The target is a bacterial CheW-like domain-containing protein.

Target sequence: MKGDKIIIALDAGKFAIQTTAVAGVVEVEKLPFLPGRAGFVTGIISFRNEPVAVVDLAMALGDFSPAERSTHKVIVLRDKGRTLGMDIGEAALSFLWDEEIGGKTTDEKGLFTSGRIYAKDSTIEIIDWPALFNETSRMLTTEENVKKSPNS

Starting binder, a 94-residue minibinder: NEEEEEELFILIFLLLAEELGMDGEEFLDAVKDAIEKAKEDGSDDFEKLMELAEDYLLDYYDFDDEQKEVLENFVMYIIVIFSFLEYDREQRRQ

Co-folded model of the target and the binder:
């Protein structure tokens, strides 16, 4: 791997994921519509012949004004027993070494973030993708959420 | 629990029937038959079981291209749901 972290530049700010969690990055033009779509769980992709649930990162981080997108750049995250697709839309991403990022890391937790990096020119929030996985599981496996899945 | 999981999958198949423009009870019976036949062809792997059941349904019904795409997408969705449920079960065993 060519760096310690992926840095994702959203309108809301910069976010980081450990590169060791990344199984791949896939661009797709269409996410299949699904009855279990609730909140930020927006579709499913096929990755190496495996169906993978996809979350919209901006929505998960608080942007509940979903826009239709013509393309989806999906970061596939995996560790032992878990796989999740994270749709970053058209956001820029970079693989960077910790030395290139610099800064001081703290354990400041948010809803789906687990810490912050106070770099020289920016604050970068560390994404808690296990928390995203757990909430995705809850959304997709709860009958009440499936019943409330409108086609919109 | 096992009863809640079964109810979830029944709900998903009924939603699939609606998307296919089919009667829910009749389609659910066809799905049950397809799964039984897929089990006779012998994999305990849930993903393979659902792929075989999909193949049986595609042979049984004369779906158009749009319906085939809907079916494929729902099968992917079902496989993902099962993988989340299986992960949760495995965490509780540890």

The target's site spans a helix (Phe133 to Glu143), strands bearing Ile44 and Pro51 to Ala53, and loops around Pro35, Gly81 and Val146. The binder meets it with helices 1 and 4.

All structures and outcomes here come from computation, not experiment. Each candidate is made from and compared with the template, the best design so far. Substituted residues are the binder's, and the partners they touch are the target's.

Problem. Val80 touches Ile44, Pro51 and Val52, Ile81 touches Leu140, and Phe9 has no steady partner. What happens to predicted binding with F9L+V80I+I81V?

Solution. It goes down. Ile80 adds Ala53, but Val81 only grazes Leu140 and Thr141, so looser packing may contribute.

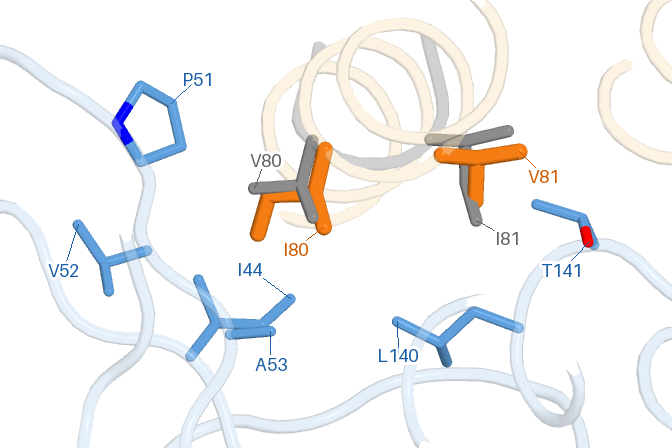
V80I+I81V near the target's Ile44, Pro51 and Leu140, with old side chains gray, new ones orange and target residues blue. Each close-up shows one of several predicted models, with close polar atoms joined by dashes; some don't hold up in repeat predictions, and the text doesn't count them.

Problem. Glu7 lies near the like-charged Glu143, Glu47 brushes Asn49 and Pro51, Leu85 touches Thr141, and Glu69 has no steady partner. How would affinity compare after E7L+E47I+E69F+L85V?

Solution. Predicted affinity is far lower. Leu7 rests against Glu143, but Ile47 loses contact and Val85 hardly reaches Thr141. These losses may outweigh removing the repulsion.

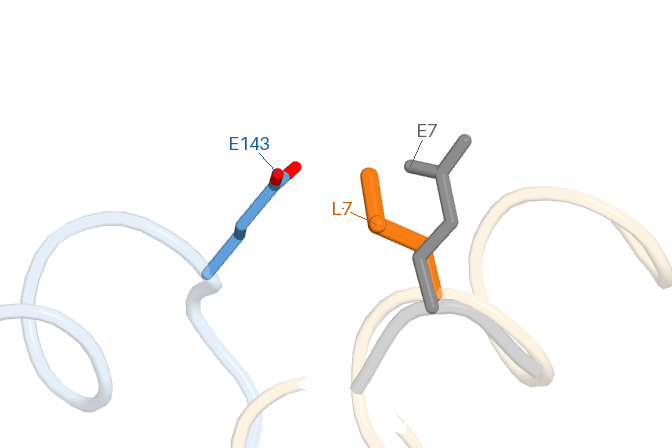
E7L beside the target's Glu143.

Problem. Phe74 touches Pro35, Val80 the strands, and Phe84 Ala53, Phe133, Thr136, Ser137 and Leu140. Does F74Y+V80I+F84I improve the binder?

Solution. No, it is predicted to be far worse, with no reliable placement. Short, branched isoleucine may fill the ring's space poorly.

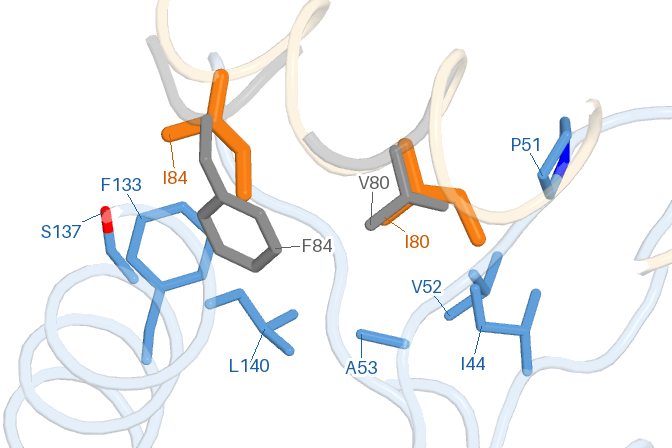
F84I+V80I laid onto the template's pose, near the target's Pro51, Phe133 and Leu140.

Problem. Leu8 touches Thr141, Glu143 and Val146, while Asn73 meets Pro32, Phe74 Pro35, and Leu85 Thr141. What does L8M+N73D+F74Y+L85A do to binding?

Solution. It likely falls. Met8 adds Thr142, and Asp73 and Tyr74 keep their partners, but Ala85 loses Thr141, plausibly because it is too short.

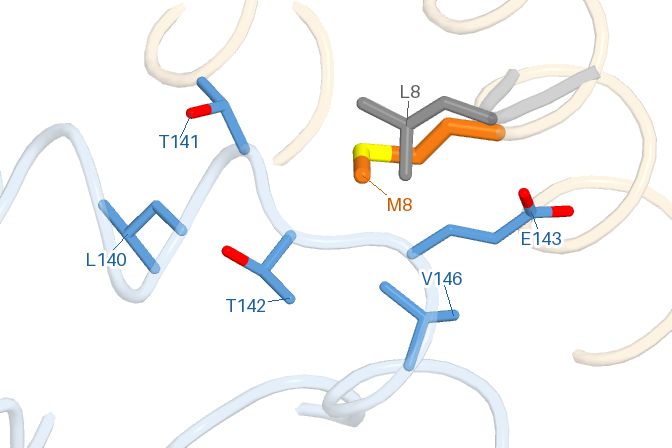
L8M beside the target's Thr141, Thr142, Glu143 and Val146.

Problem. Leu8 and Leu85 share Thr141, Leu11 touches Val146 and Lys147, and Phe84 lies against the target's helix. How would affinity compare after L8F+L11N+F84A+L85F?

Solution. It is predicted to be far lower, and the binding arrangement is uncertain. Alanine could leave a cavity while the new rings crowd Thr141.

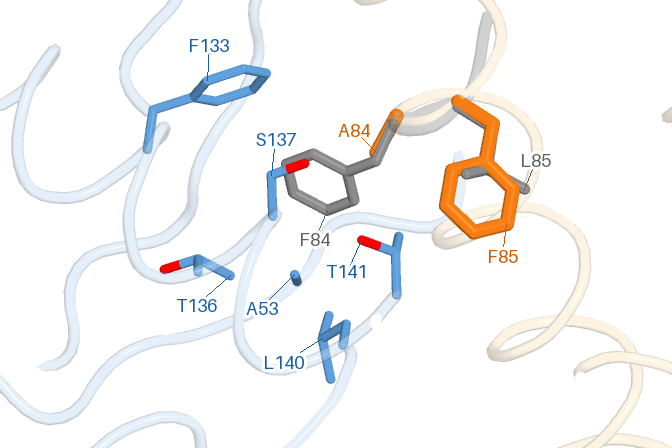
F84A+L85F laid onto the template's pose, near the target's Phe133, Leu140 and Thr141.

Problem. Glu7 faces Glu143, Val80 the strands, and Phe84 Ala53 and the target's helix; Ser43 has no steady partner. Does E7R+S43A+V80I+F84M improve the binder?

Solution. No, the prediction is about the same, and the template stays. Arg7 forms a salt bridge with Glu143. Met84 keeps the helix but loses Ala53, which Ile80 gains. Gains and losses may cancel.

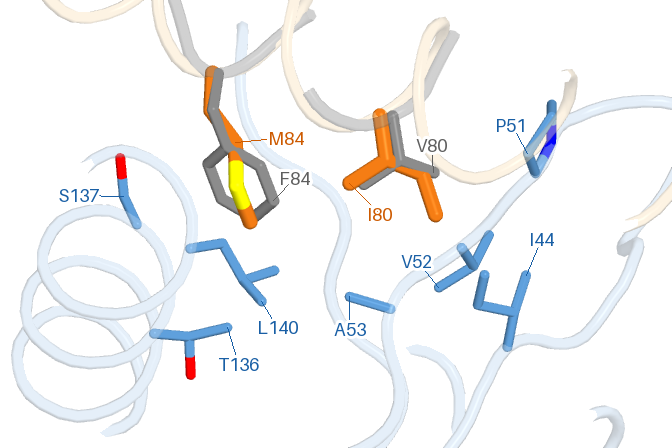
F84M+V80I near the target's Ala53, Thr136 and Leu140.

Problem. Glu7 faces Glu143, Asn73 touches Pro32, and Met76 and Val80 share Ile44 and Pro51. What happens to binding with E7T+N73I+M76W+V80E?

Solution. It likely drops sharply, and no dependable complex emerges. Burying glutamate against nonpolar residues is costly, and tryptophan may not fit.

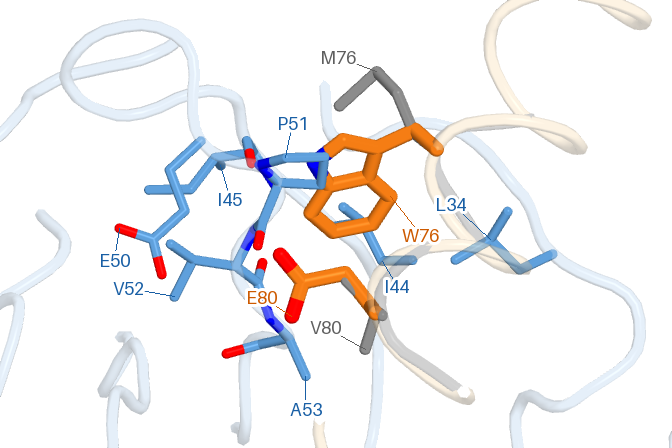
M76W+V80E laid onto the template's pose, near the target's Ile44, Pro51 and Val52.

Problem. Glu4 and Glu7 lie near Glu143, Ile81 touches Leu140, and Phe84 touches Leu140, Ala53 and their neighbors. How would affinity compare after E4M+E7V+I81T+F84M?

Solution. Predicted affinity is much lower. Met4 loses contact and Val7 skims Glu143. Thr81 shifts to Thr141, and Met84 loses Ala53 and Leu140. Thinner nonpolar cover on Leu140 may be responsible.

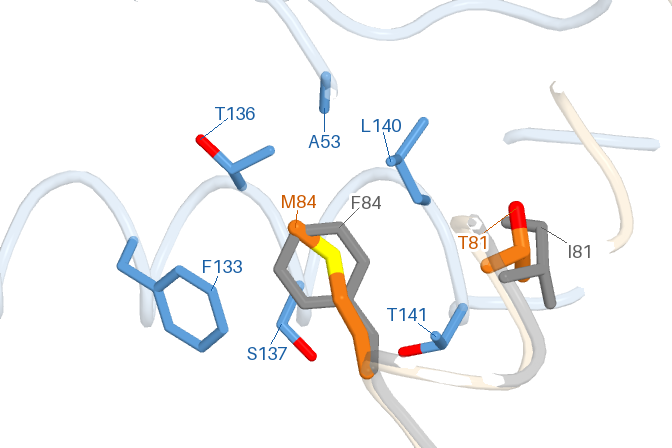
F84M+I81T near the target's Ala53, Leu140 and Thr141.

Problem. Leu8 touches Thr141, Glu143 and Val146, Ile12 brushes Val146, and Leu15 meets Pro35. Does L8V+I12Y+L15N improve the binder?

Solution. No, predicted binding is comparable, and the template stays. Val8 keeps only Thr141 and Asn15 leaves Pro35. Tyr12 may compensate by touching Leu140 and Val146 and hydrogen-bonding to Leu140's backbone.

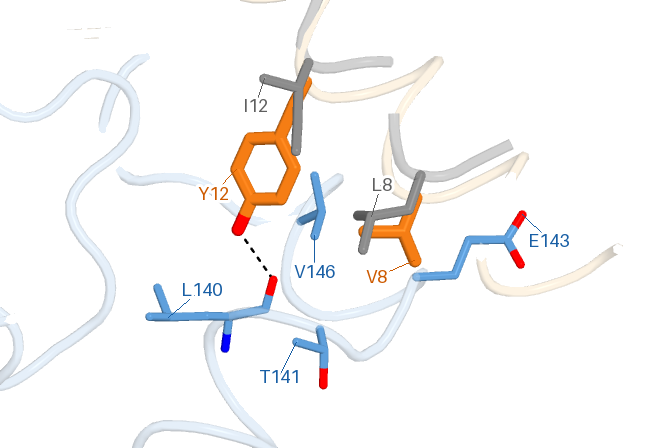
L8V+I12Y near the target's Leu140, Thr141 and Val146.

Problem. Glu47 brushes Asn49 and Pro51, and Asp64 has no steady partner. Tyr77 touches Leu34, Pro35 and Ile44 and hydrogen-bonds to Gly36's backbone. What happens to binding with E47Q+D64T+Y77L?

Solution. It likely rises, and this candidate becomes the template. Gln47 hydrogen-bonds to Asn49's backbone. Leu77 gives up the Gly36 bond but keeps Pro35 and Ile44, a nonpolar patch that may suit leucine. Either substitution could explain the gain.

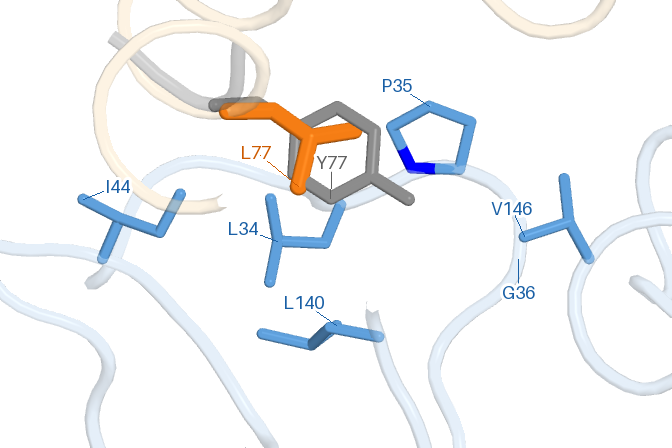
Y77L near the target's Leu34, Pro35, Gly36 and Ile44.

Problem. Glu7 faces Glu143, Ile12 brushes Val146, Phe74 touches Pro35, and Asp41 has no steady partner. How would affinity compare after E7R+I12Y+D41E+F74Y?

Solution. Predicted affinity is higher, and this becomes the template. Arg7 pairs with Glu143, Tyr12 touches Val146 and hydrogen-bonds to Leu140's backbone, and Tyr74 keeps Pro35. Both new polar links appeared in earlier ties, where accompanying losses may have masked them.

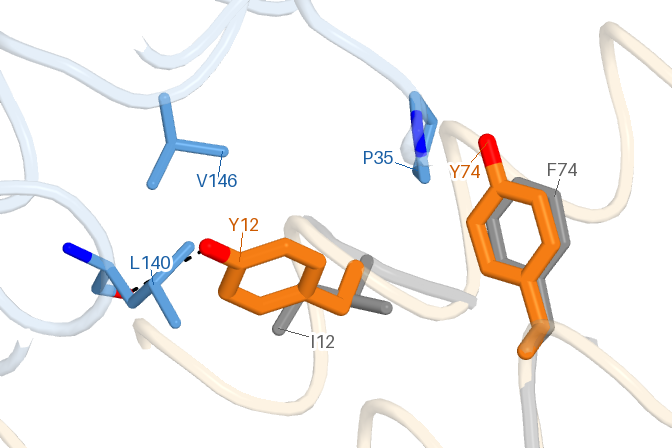
I12Y+F74Y near the target's Pro35, Leu140 and Val146.

Problem. Tyr74 touches Pro35, Ile79 Pro51, Phe84 Ala53 and the target's helix, and Tyr87 Gly81, Arg82 and Phe133. Does Y74I+I79L+F84Y+Y87F improve the binder?

Solution. No, it is predicted to be worse. The other positions keep their partners, but Tyr84 trades Ala53 and Leu140 for Thr141. Its hydroxyl may displace the ring.

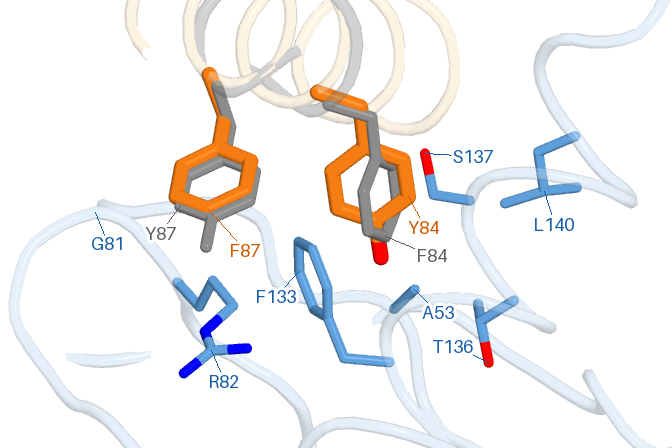
F84Y+Y87F near the target's Ala53, Arg82, Phe133 and Leu140.

Problem. Leu15 brushes Val146, Leu77 touches Leu34, Pro35 and Ile44, and Ile81 touches Leu140 and Thr141. What does L15E+L77Y+I81E do to binding?

Solution. It likely falls steeply. Glu15 grazes Pro35, Tyr77 trades Pro35 for Arg37, and Glu81 scarcely meets its partners. The binder's Tyr12 also loses its hydrogen bond. A charge beside Leu140 may unsettle this region.

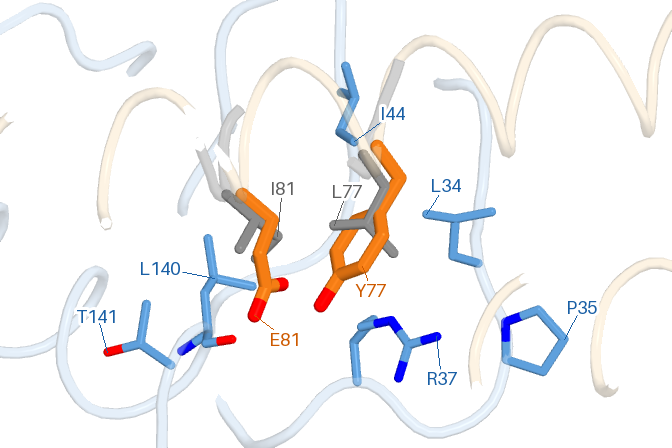
L77Y+I81E near the target's Leu34, Arg37, Ile44 and Leu140.

Problem. Tyr74 and Leu77 share Pro35, Val80 touches Pro51 and Val52, and Phe84 spans Ala53 and the target's helix. How would affinity compare after Y74V+L77I+V80Y+F84Q?

Solution. Predicted affinity is far lower. Val74 keeps Pro35, but Ile77 loses it. Tyr80 adds Ala53, Leu140 and a hydrogen bond to Thr83's backbone, while Gln84 retains only Phe133. A polar amide is probably a poor replacement for the ring.

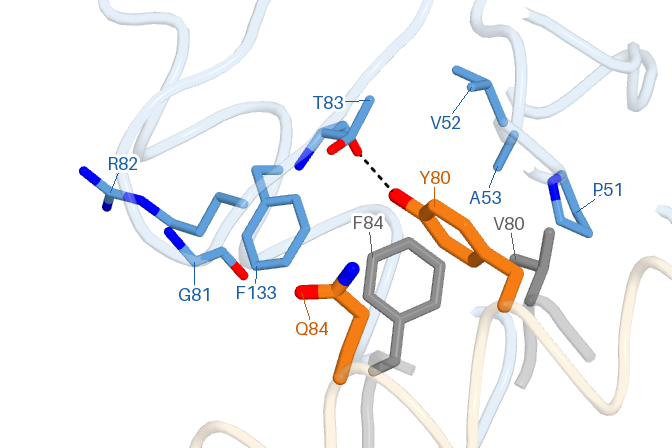
V80Y+F84Q near the target's Pro51, Ala53, Thr83 and Phe133.

Problem. Leu8 and Leu85 touch Thr141, Val80 Pro51 and Val52, and Tyr87 Gly81, Arg82 and Phe133. Does L8G+V80E+L85P+Y87K improve the binder?

Solution. No, the prediction is much worse, with the binder's position unresolved. Glycine and proline tend to destabilize helices, and both new charges could be badly placed.

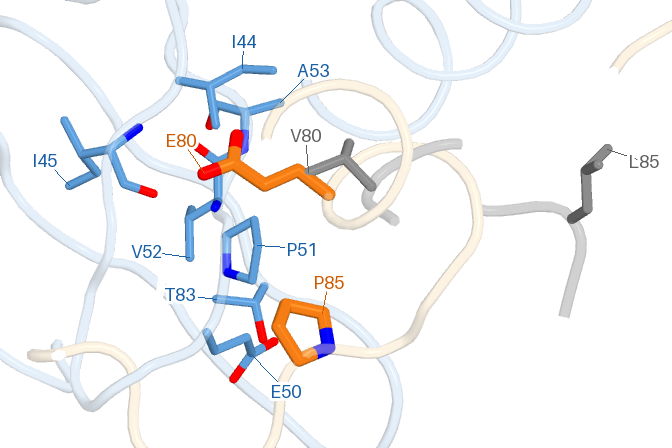
V80E+L85P laid onto the template's pose, near the target's Ile44, Pro51 and Val52.

Problem. Leu11 touches Glu143 and Val146, Glu19 brushes Phe33, and Met76 touches Ile44 and Pro51. What happens to binding with L11H+E19T+M76L?

Solution. It likely declines. His11 keeps only Val146, Thr19 loses contact, and Leu76 keeps its partners. The binder's Ile81 slips off Leu140, but the contacts reveal no clear cause.

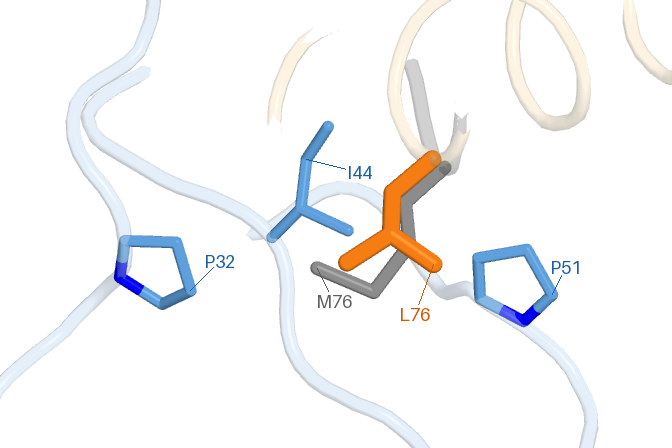
M76L near the target's Pro32, Ile44 and Pro51.

Problem. Leu8 touches Thr141, Tyr12 engages Val146 and Leu140's backbone, and Leu14 has no steady partner. How would affinity compare after L8A+Y12I+L14E?

Solution. It is predicted to be far lower. None of the new residues holds a steady contact, and the binder's Ile81 loses Leu140. Helix 1 probably loses much of its grip.

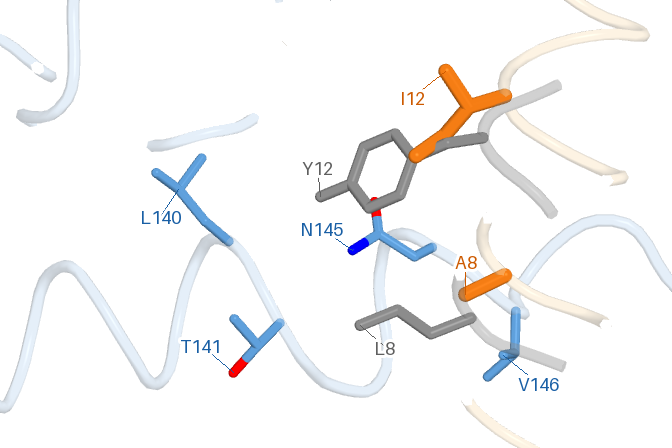
L8A+Y12I near the target's Leu140, Thr141 and Val146.

Problem. Leu8 touches Thr141, Leu77 Leu34, Pro35 and Ile44, and Tyr87 Gly81, Arg82 and Phe133; Asp88 brushes Ser137. Does L8P+L77Y+Y87F+D88F improve the binder?

Solution. No, it is predicted to be much worse. Phe87 keeps its partners and Phe88 meets Phe133, Asn134 and Ser137, but Pro8 loses Thr141 and Tyr77 loses Pro35. Proline may distort helix 1.

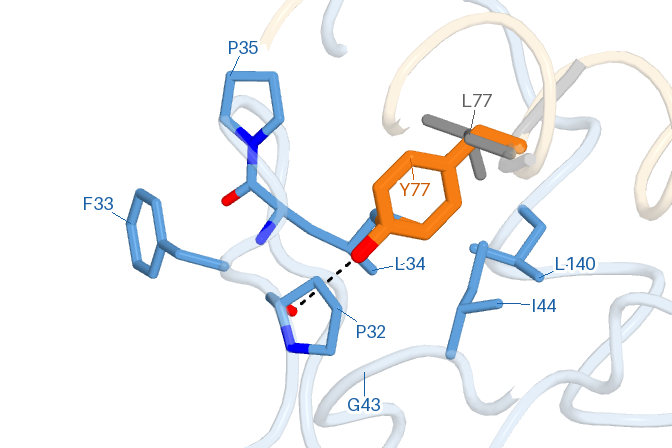
L77Y near the target's Leu34, Pro35 and Ile44.

The best design overall carries E7R+I12Y+D41E+E47Q+D64T+F74Y+Y77L. It is predicted to bind better than the starting binder, through a confidently modelled interface.

Final sequence: NEEEEERLFILYFLLLAEELGMDGEEFLDAVKDAIEKAKEEGSDDFQKLMELAEDYLLDYYDFTDEQKEVLENYVMLIIVIFSFLEYDREQRRQ

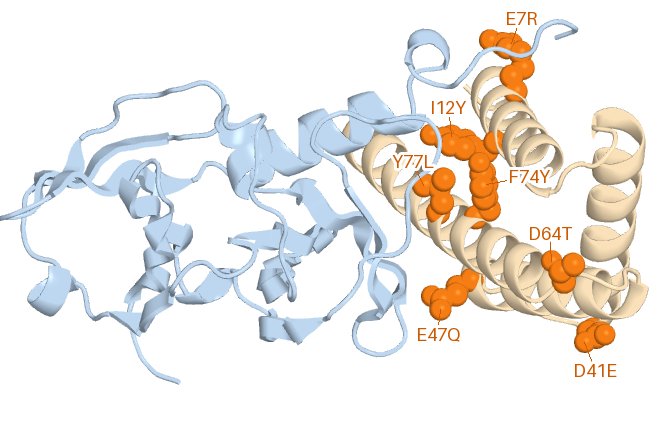
The whole final complex, with the target pale blue, the binder pale orange and side chains that differ from the start as orange spheres.

No substitution was tried alone, so these lessons are inferences. The predictions favor a largely nonpolar face on the binder's helix 4. Phe84 has the broadest reach, from the target's Ala53 to Phe133 and Leu140. Met76, Leu77, Ile79 and Val80 cover the patch formed by the target's Pro35, Ile44 and Pro51, while Ile81 and Leu85 cover its Leu140 and Thr141. Aromatic rings at binder positions 74 and 87 flank this face.

Around it, the predictions favor the binder's Leu8 and Leu11 against the target's Thr141 and Val146, Arg7 opposite its Glu143, and Tyr12 and Gln47 hydrogen-bonded to its backbone. They disfavor charge at binder positions 80 and 81, small or polar residues at 84, shorter side chains at 81 and 85, and glycine or proline within the contacting helices.